Designing a minibinder for a DUF3617 family protein

The target is a DUF3617 family protein from Alphaproteobacteria.

Target sequence: MAAKPHDFNTLRELRPAGRSRLSGIGTAAFSGMMLIAAQAIAAPEGNALGNLPGRWSGWGAIVHDSGKSEQVKCIVTYFVREAGVRIEQNLRCASASYRIDSSAQLTVAGSLVTGRWEERTNSTSGQVSGRVTGTGFNLSIQGDGFTAVMAVSTTACKQSINIAPEGFDIRRIAIGLDKC

Starting binder sequence: MSSDSLLSSREGARRNARLGAFLLIVGTPKNGEFRRAVLRALREHVREFSDAQLRALYRVARRQAERSADDPESEAEARRLAEAVRAELERRA

Modelled complex:
Amino acid sequence: MAAKPHDFNTLRELRPAGRSRLSGIGTAAFSGMMLIAAQAIAAPEGNALGNLPGRWSGWGAIVHDSGKSEQVKCIVTYFVREAGVRIEQNLRCASASYRIDSSAQLTVAGSLVTGRWEERTNSTSGQVSGRVTGTGFNLSIQGDGFTAVMAVSTTACKQSINIAPEGFDIRRIAIGLDKC
Amino acid sequence: MSSDSLLSSREGARRNARLGAFLLIVGTPKNGEFRRAVLRALREHVREFSDAQLRALYRVARRQAERSADDPESEAEARRLAEAVRAELERRA
């Protein structure tokens, strides 16, 4: 019988055996109690951002000032380290004609965000600054030859990303993501 | 609607040169025909960009040319874009 398209993100539920997703393999349970308590003390605001880590997927649109739009499919992955002090965002989007593969390395100090971003296929890069909000980030992106603002908002398993580049007749890039 | 249909027509390419520029700065065309059409449209509309945008396009165009040695038509279009951008920046100086 032919292999199925796997697809799924799974191995699917089949691979649950070694689940290192903090789900109940329990091996960490003995140390985890102490660990959980410490993290809970460190960052209550992280609760709105506590579901940030991991792989988000969904659809978006590049909306032109003319009102025309181009659909994109996106995967955004977050790695969160040092109790939220360092955040890596990897954004990959593709349409029928384009792909975008970017990475941002963010440092959080209080409510302030600083960092760098890069696009991996053409070596374009720049700076990020902004602030943490109750549900995500409001960021200013400085690039070579452009500026943009990016708002990231996460509620439960849903995330929206809105990017507004300046000076390119792009009204916004709106991305809707899901992690569940 | 893919950006193919916008960028493959001459009128569509003119109206979307700025979108093409942004996407070329922060993204990568997935096929050579579309890539060449974008590069050509940008070359034909260099006067519509700011100096900062042109400097970014120059660097991207040169990199595209260097990375297209296995596709001579794309390499040539990328070099033509780089030259047109340089010439326009010199005209503005």

All structures here are computed, so every effect on binding is a prediction rather than a measurement.

1. The binder's Arg18 lies against target Phe168 and forms a salt bridge with Asp169, its Leu24 backbone hydrogen-bonds to target Asn122, and its Arg67 bonds to target Thr121 and Ser123. Does Arg18Ala/Leu24Lys/Arg67Lys leave predicted binding better or worse? Far worse. No reliable pose emerges. Losing the salt bridge may contribute, but the swaps cannot be judged separately.

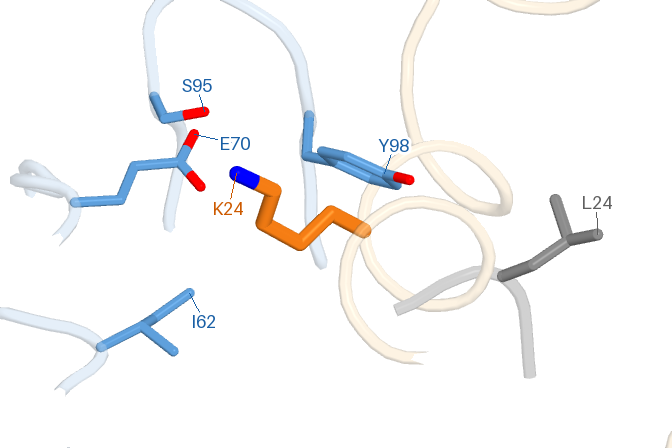
Leu24Lys overlaid near target Ile62, Glu70, Ser95 and Tyr98, with the old side chain gray, the new one orange and target residues blue. In every panel, a dashed line is a polar contact in that particular model; some don't hold up in repeat predictions, and the text doesn't count them.

2. Binder loop residue Thr28 pairs backbones with target Arg99, rests against it and hydrogen-bonds to Thr121. What is the predicted verdict on Thr28Asp? Indifferent: no real change. Aspartate keeps the backbone pairing and touches Thr121 without bonding to it. Gains and losses elsewhere may cancel, and the starting design stays.

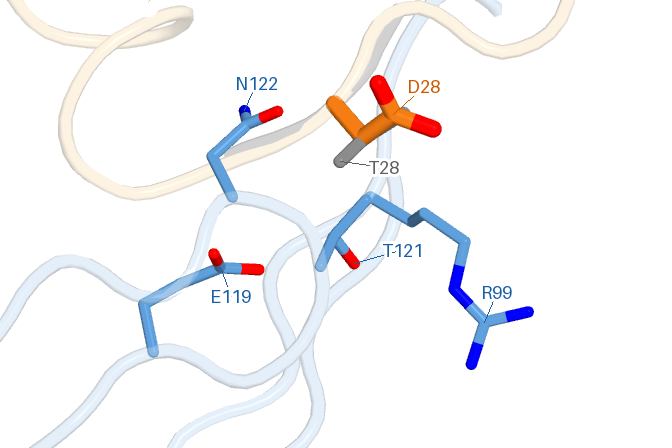
Thr28Asp beside target Arg99, Glu119, Thr121 and Asn122.

3. Besides the salt-bridging Arg18, the binder has Phe22 nestled among target Phe146, Pro165, Phe168 and Ile170, and Phe34 against target Ser97 and Tyr98. Can Arg18Ser/Phe22Val/Phe34Val out-bind the starting design in the model? No, it falls far short. The binder finds no convincing placement, plausibly because a charge and much nonpolar surface disappear together.

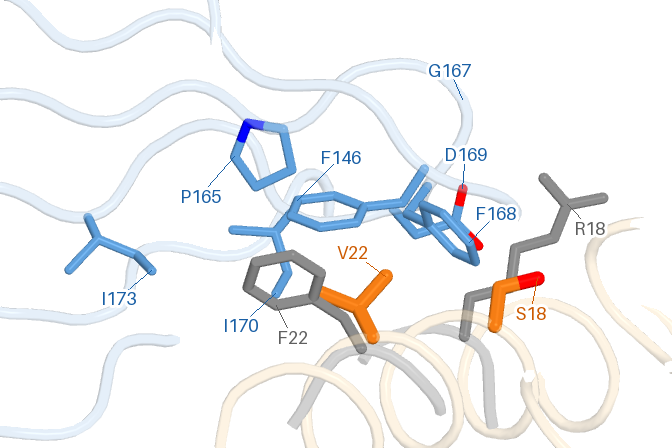
Phe22Val and Arg18Ser with target Phe146, Pro165, Phe168, Asp169 and Ile170.

4. Phe34, in the binder's second helix, leans on target Ser97 and Tyr98. Is Phe34Ile alone a predicted help, a hindrance or neither? A help. Isoleucine touches only Ser97, and the pose shifts. Perhaps the smaller side chain lets the binder settle more comfortably. This becomes the best design so far.

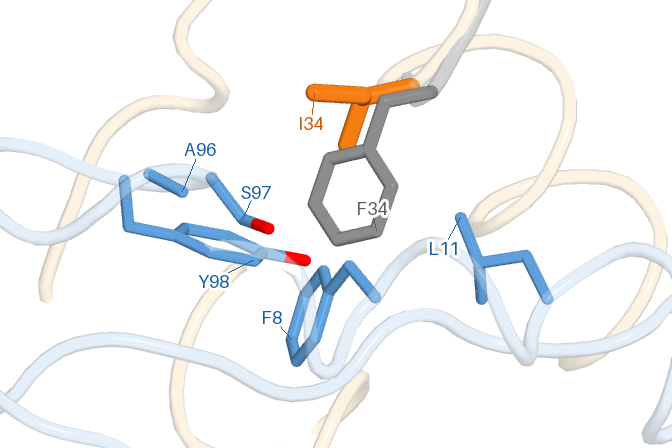
Phe34Ile overlaid near target Ala96, Ser97 and Tyr98.

5. Ala37, also in the binder's second helix, makes no consistent contact with the target. Is predicted binding impaired by Ala37Ser? Yes, severely. The model no longer places the binder reliably. Contacts do not explain this, though serine favors helices less than alanine and might unsettle the fold.

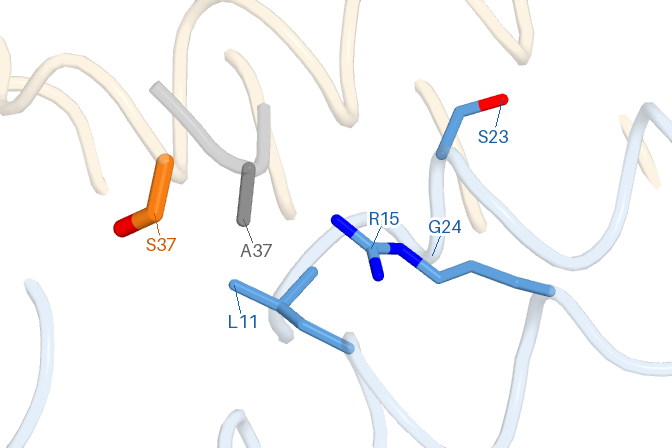
Ala37Ser overlaid near target Leu11, Arg15, Ser23 and Gly24.

6. With Ile34 in place, binder Thr28 still pairs backbones with target Arg99 and hydrogen-bonds to Thr121. Does Thr28Asp now make modeled binding better or worse? Better, and the swap is kept. Aspartate retains the backbone pairing and the pose shifts, bringing binder Arg15, Val26 and Lys30 against target Asp169, Trp117 and Arg99, respectively, while some hydrogen bonds lapse. Since the same swap was neutral in trial 2, its value seems to depend on the surrounding design.

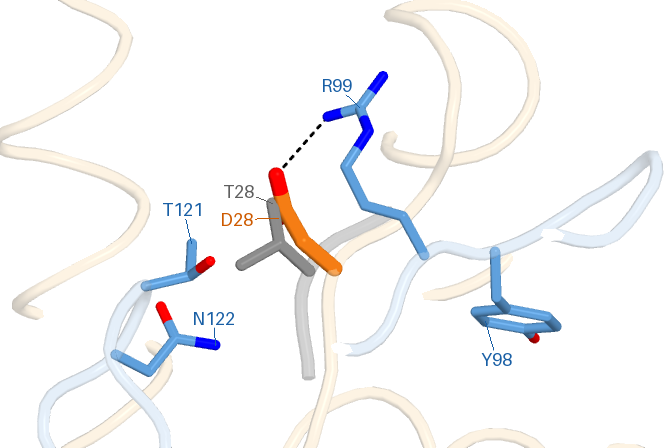
Thr28Asp with target Tyr98, Arg99, Thr121 and Asn122.

7. Gly20, in the binder's first helix, only grazes target Tyr98. What verdict does the model give Gly20Gln? Favorable: stronger predicted binding, so it carries forward. Glutamine also just brushes Tyr98, leaving the gain unexplained by contacts. Replacing flexible glycine may steady the helix.

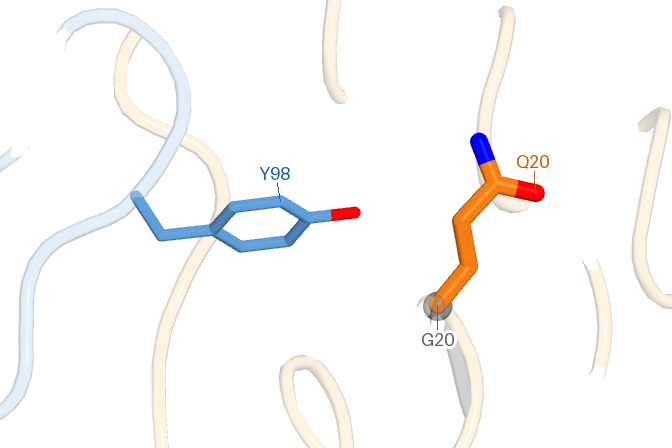
Gly20Gln beside target Tyr98.

8. Binder Ile25 sits against target Phe146 and Phe168, with its backbone bonded to Thr124. Is Ile25Leu predicted to out-bind the best design so far? No, it falls short. Leucine keeps Thr124 and Phe168 but loses Phe146, and binder Leu19 loses a backbone bond to target Phe168. The different branching appears to fit less well among these neighbors.

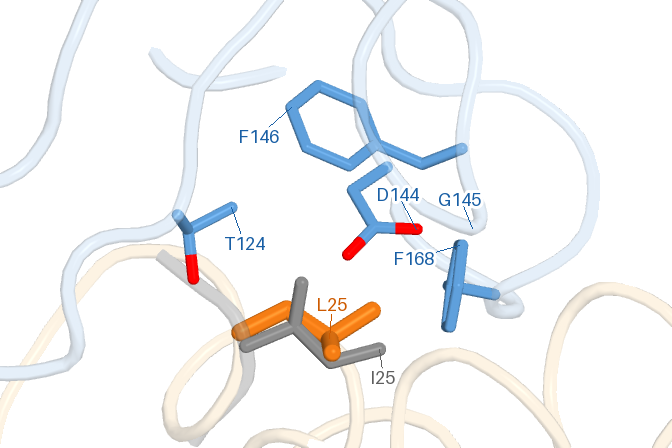
Ile25Leu with target Thr124, Phe146 and Phe168.

9. In the binder's first helix, Leu23 contacts target Ile62 and Tyr98, Ile25 contacts target Phe146 and Phe168, and Val26 contacts target Trp117 and Phe146. Would Leu23Met/Ile25Leu/Val26Ile help or hinder predicted binding, or do neither? It helps, and all three swaps are kept. Met23 additionally reaches target Ile100 and Ile170, Leu25 now touches both phenylalanines, and Ile26 keeps valine's partners. Binder Arg15 also gains a salt bridge to target Asp169. Fuller nonpolar packing is a likely reason, though no single swap can take the credit.

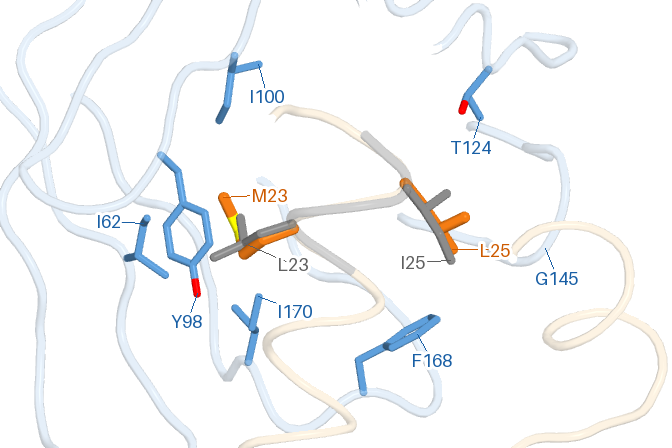
Ile25Leu and Leu23Met among target Ile62, Tyr98, Ile100, Phe168 and Ile170.

10. Binder Ala21 touches target Phe168, binder Asp28 pairs backbones with target Arg99, and binder Arg63 meets target Asn122 while bonding to the Thr121 backbone. Does Ala21Val/Asp28Glu/Arg63Lys impair computed binding? Yes, it does. Val21 keeps its contact and Glu28 gains a salt bridge to Arg99, but Lys63 loses the hydrogen bond. Binder Leu25 also leaves target Phe168, and binder Arg35 approaches the like-charged Arg99. Together these costs may outweigh the new bridge.

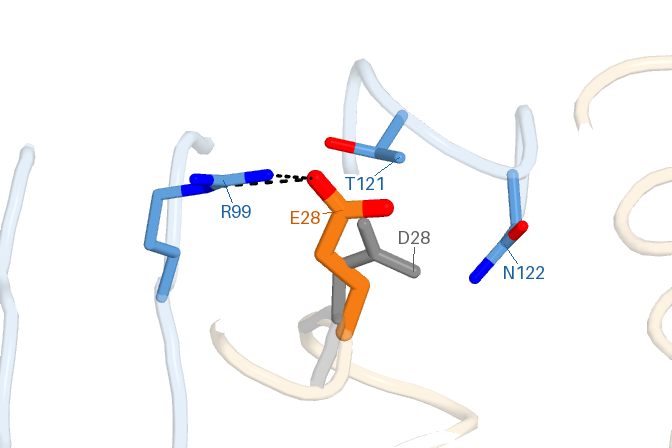
Asp28Glu beside target Arg99, Thr121 and Asn122.

11. The binder's Phe22 sits among target Phe146, Pro165, Phe168 and Ile170. Does Phe22Ile leave expected binding better or worse? Much worse. Isoleucine misses Ile170, binder Met23 and Leu25 each lose some packing, and the binder's Arg15 salt bridge breaks. The large ring probably fills this hydrophobic patch and holds its neighbors in position.

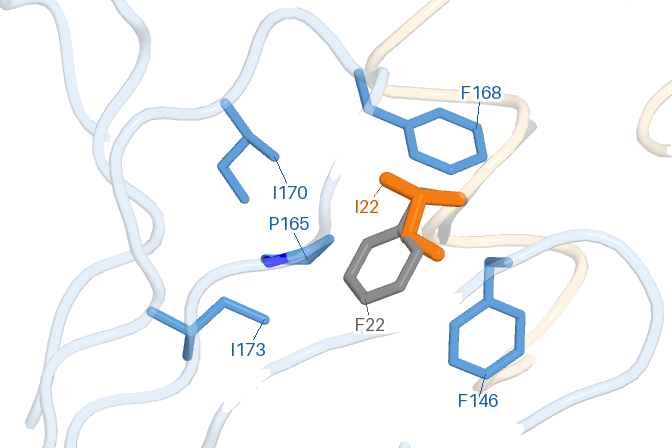
Phe22Ile among target Phe146, Pro165, Phe168, Ile170 and Ile173.

12. Arg18, in the binder's first helix, forms a salt bridge with target Asp169. What is the computed verdict on Arg18Met? Unfavorable: far weaker predicted binding. Methionine finds no lasting partner, the pose shifts, and binder Arg15 loses Asp169 too. Because methionine is long but uncharged, the positive charge is probably what matters.

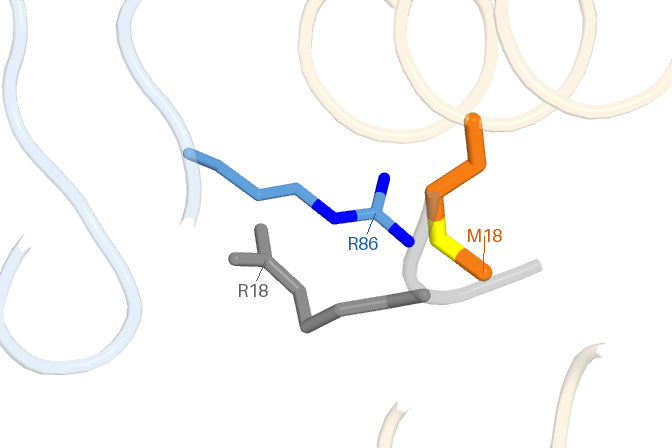
Arg18Met in an overlay with target Arg86.

13. Gly27, just past the binder's first helix, hydrogen-bonds through its backbone to target Asn122. Can Gly27Asn out-bind the best design so far in the model? No, it falls far short. No dependable pose is found. The loop may need glycine's flexibility or have no room for a side chain here.

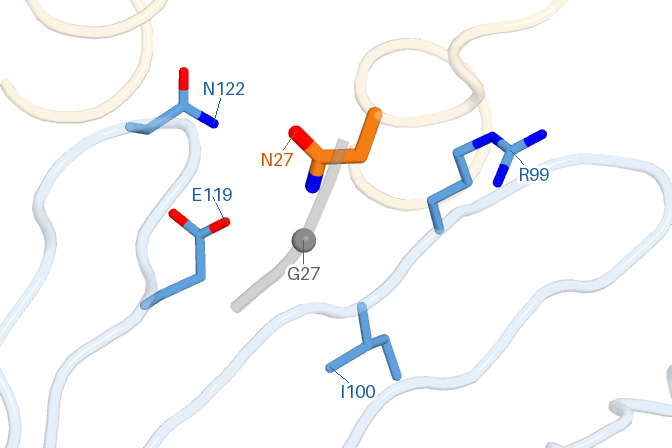
Gly27Asn overlaid near target Arg99, Ile100, Glu119 and Asn122.

14. Binder Phe22 occupies the patch around target Phe146 and Phe168, binder Met23 reaches target Ile62, Tyr98, Ile100 and Ile170, and binder Gly27 bonds to target Asn122. Is Phe22Tyr/Met23Tyr/Gly27His a predicted help, a hindrance or neither? A major hindrance. The binder's placement becomes uncertain. Trial 13 suggests that losing glycine could suffice, so the tyrosines cannot be judged individually.

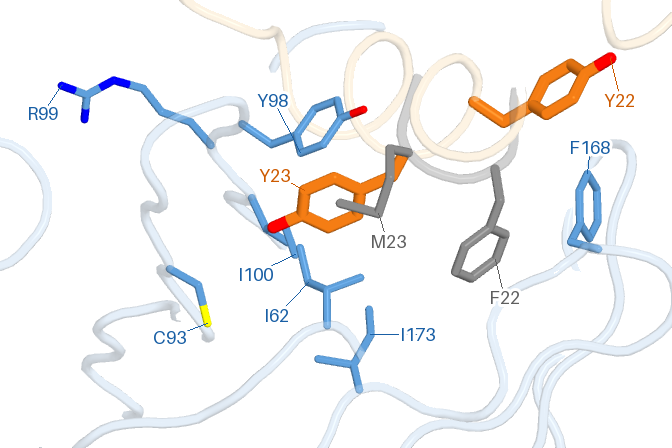
Met23Tyr and Phe22Tyr overlaid near target Ile62, Tyr98, Ile100 and Phe168.

15. Binder Phe22 spans target Phe146, Pro165, Phe168 and Ile170. Is modeled binding impaired by Phe22Val alone? Yes, greatly. Valine loses Phe146, while binder Met23 and Lys30 slip off target Ile170 and Ala96, respectively. Like isoleucine, valine seems too small to replace the ring.

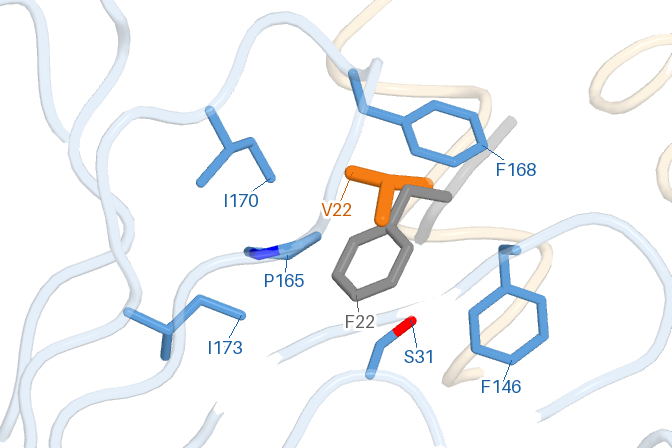
Phe22Val with target Phe146, Pro165, Phe168 and Ile170.

The best design overall comes from trial 9 and carries Gly20Gln/Leu23Met/Ile25Leu/Val26Ile/Thr28Asp/Phe34Ile. Its interface is modeled with confidence, and it is predicted to bind far better than the starting design.

Final binder sequence: MSSDSLLSSREGARRNARLQAFMLLIGDPKNGEIRRAVLRALREHVREFSDAQLRALYRVARRQAERSADDPESEAEARRLAEAVRAELERRA

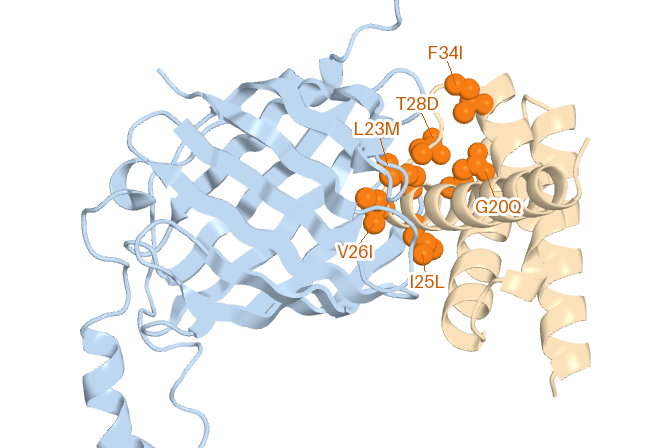
The final complex, with the target pale blue, the binder pale orange and side chains that differ from the start as orange spheres.

Against this target, the predictions favor a first helix that covers the hydrophobic surface. Binder Phe22 is central, meeting target Phe146, Pro165, Phe168 and Ile170. Nonpolar side chains at binder positions 23, 25 and 26 extend the cover toward target Ile62, Tyr98, Ile100 and Trp117, with methionine, leucine and isoleucine favored as a set. Target Asp169 calls for positive charge, supplied by binder Arg18 and supported by Arg15.

In the binder's loop, the models favor glycine at 27 and backbone pairing from Asp28 and Lys30 to target Arg99 and Ser97. They also prefer glutamine to glycine at binder position 20, and isoleucine to phenylalanine at 34. The binder's third helix adds polar contacts, including Arg59 to target Asp144 and Arg63 to target Thr121, though neither is tested alone.

The predictions argue against shrinking binder Phe22, removing the charge at 18, adding a side chain at 27 or putting serine at 37. They also show that a swap's value can change with its neighbors, and that a new salt bridge need not mean a better design.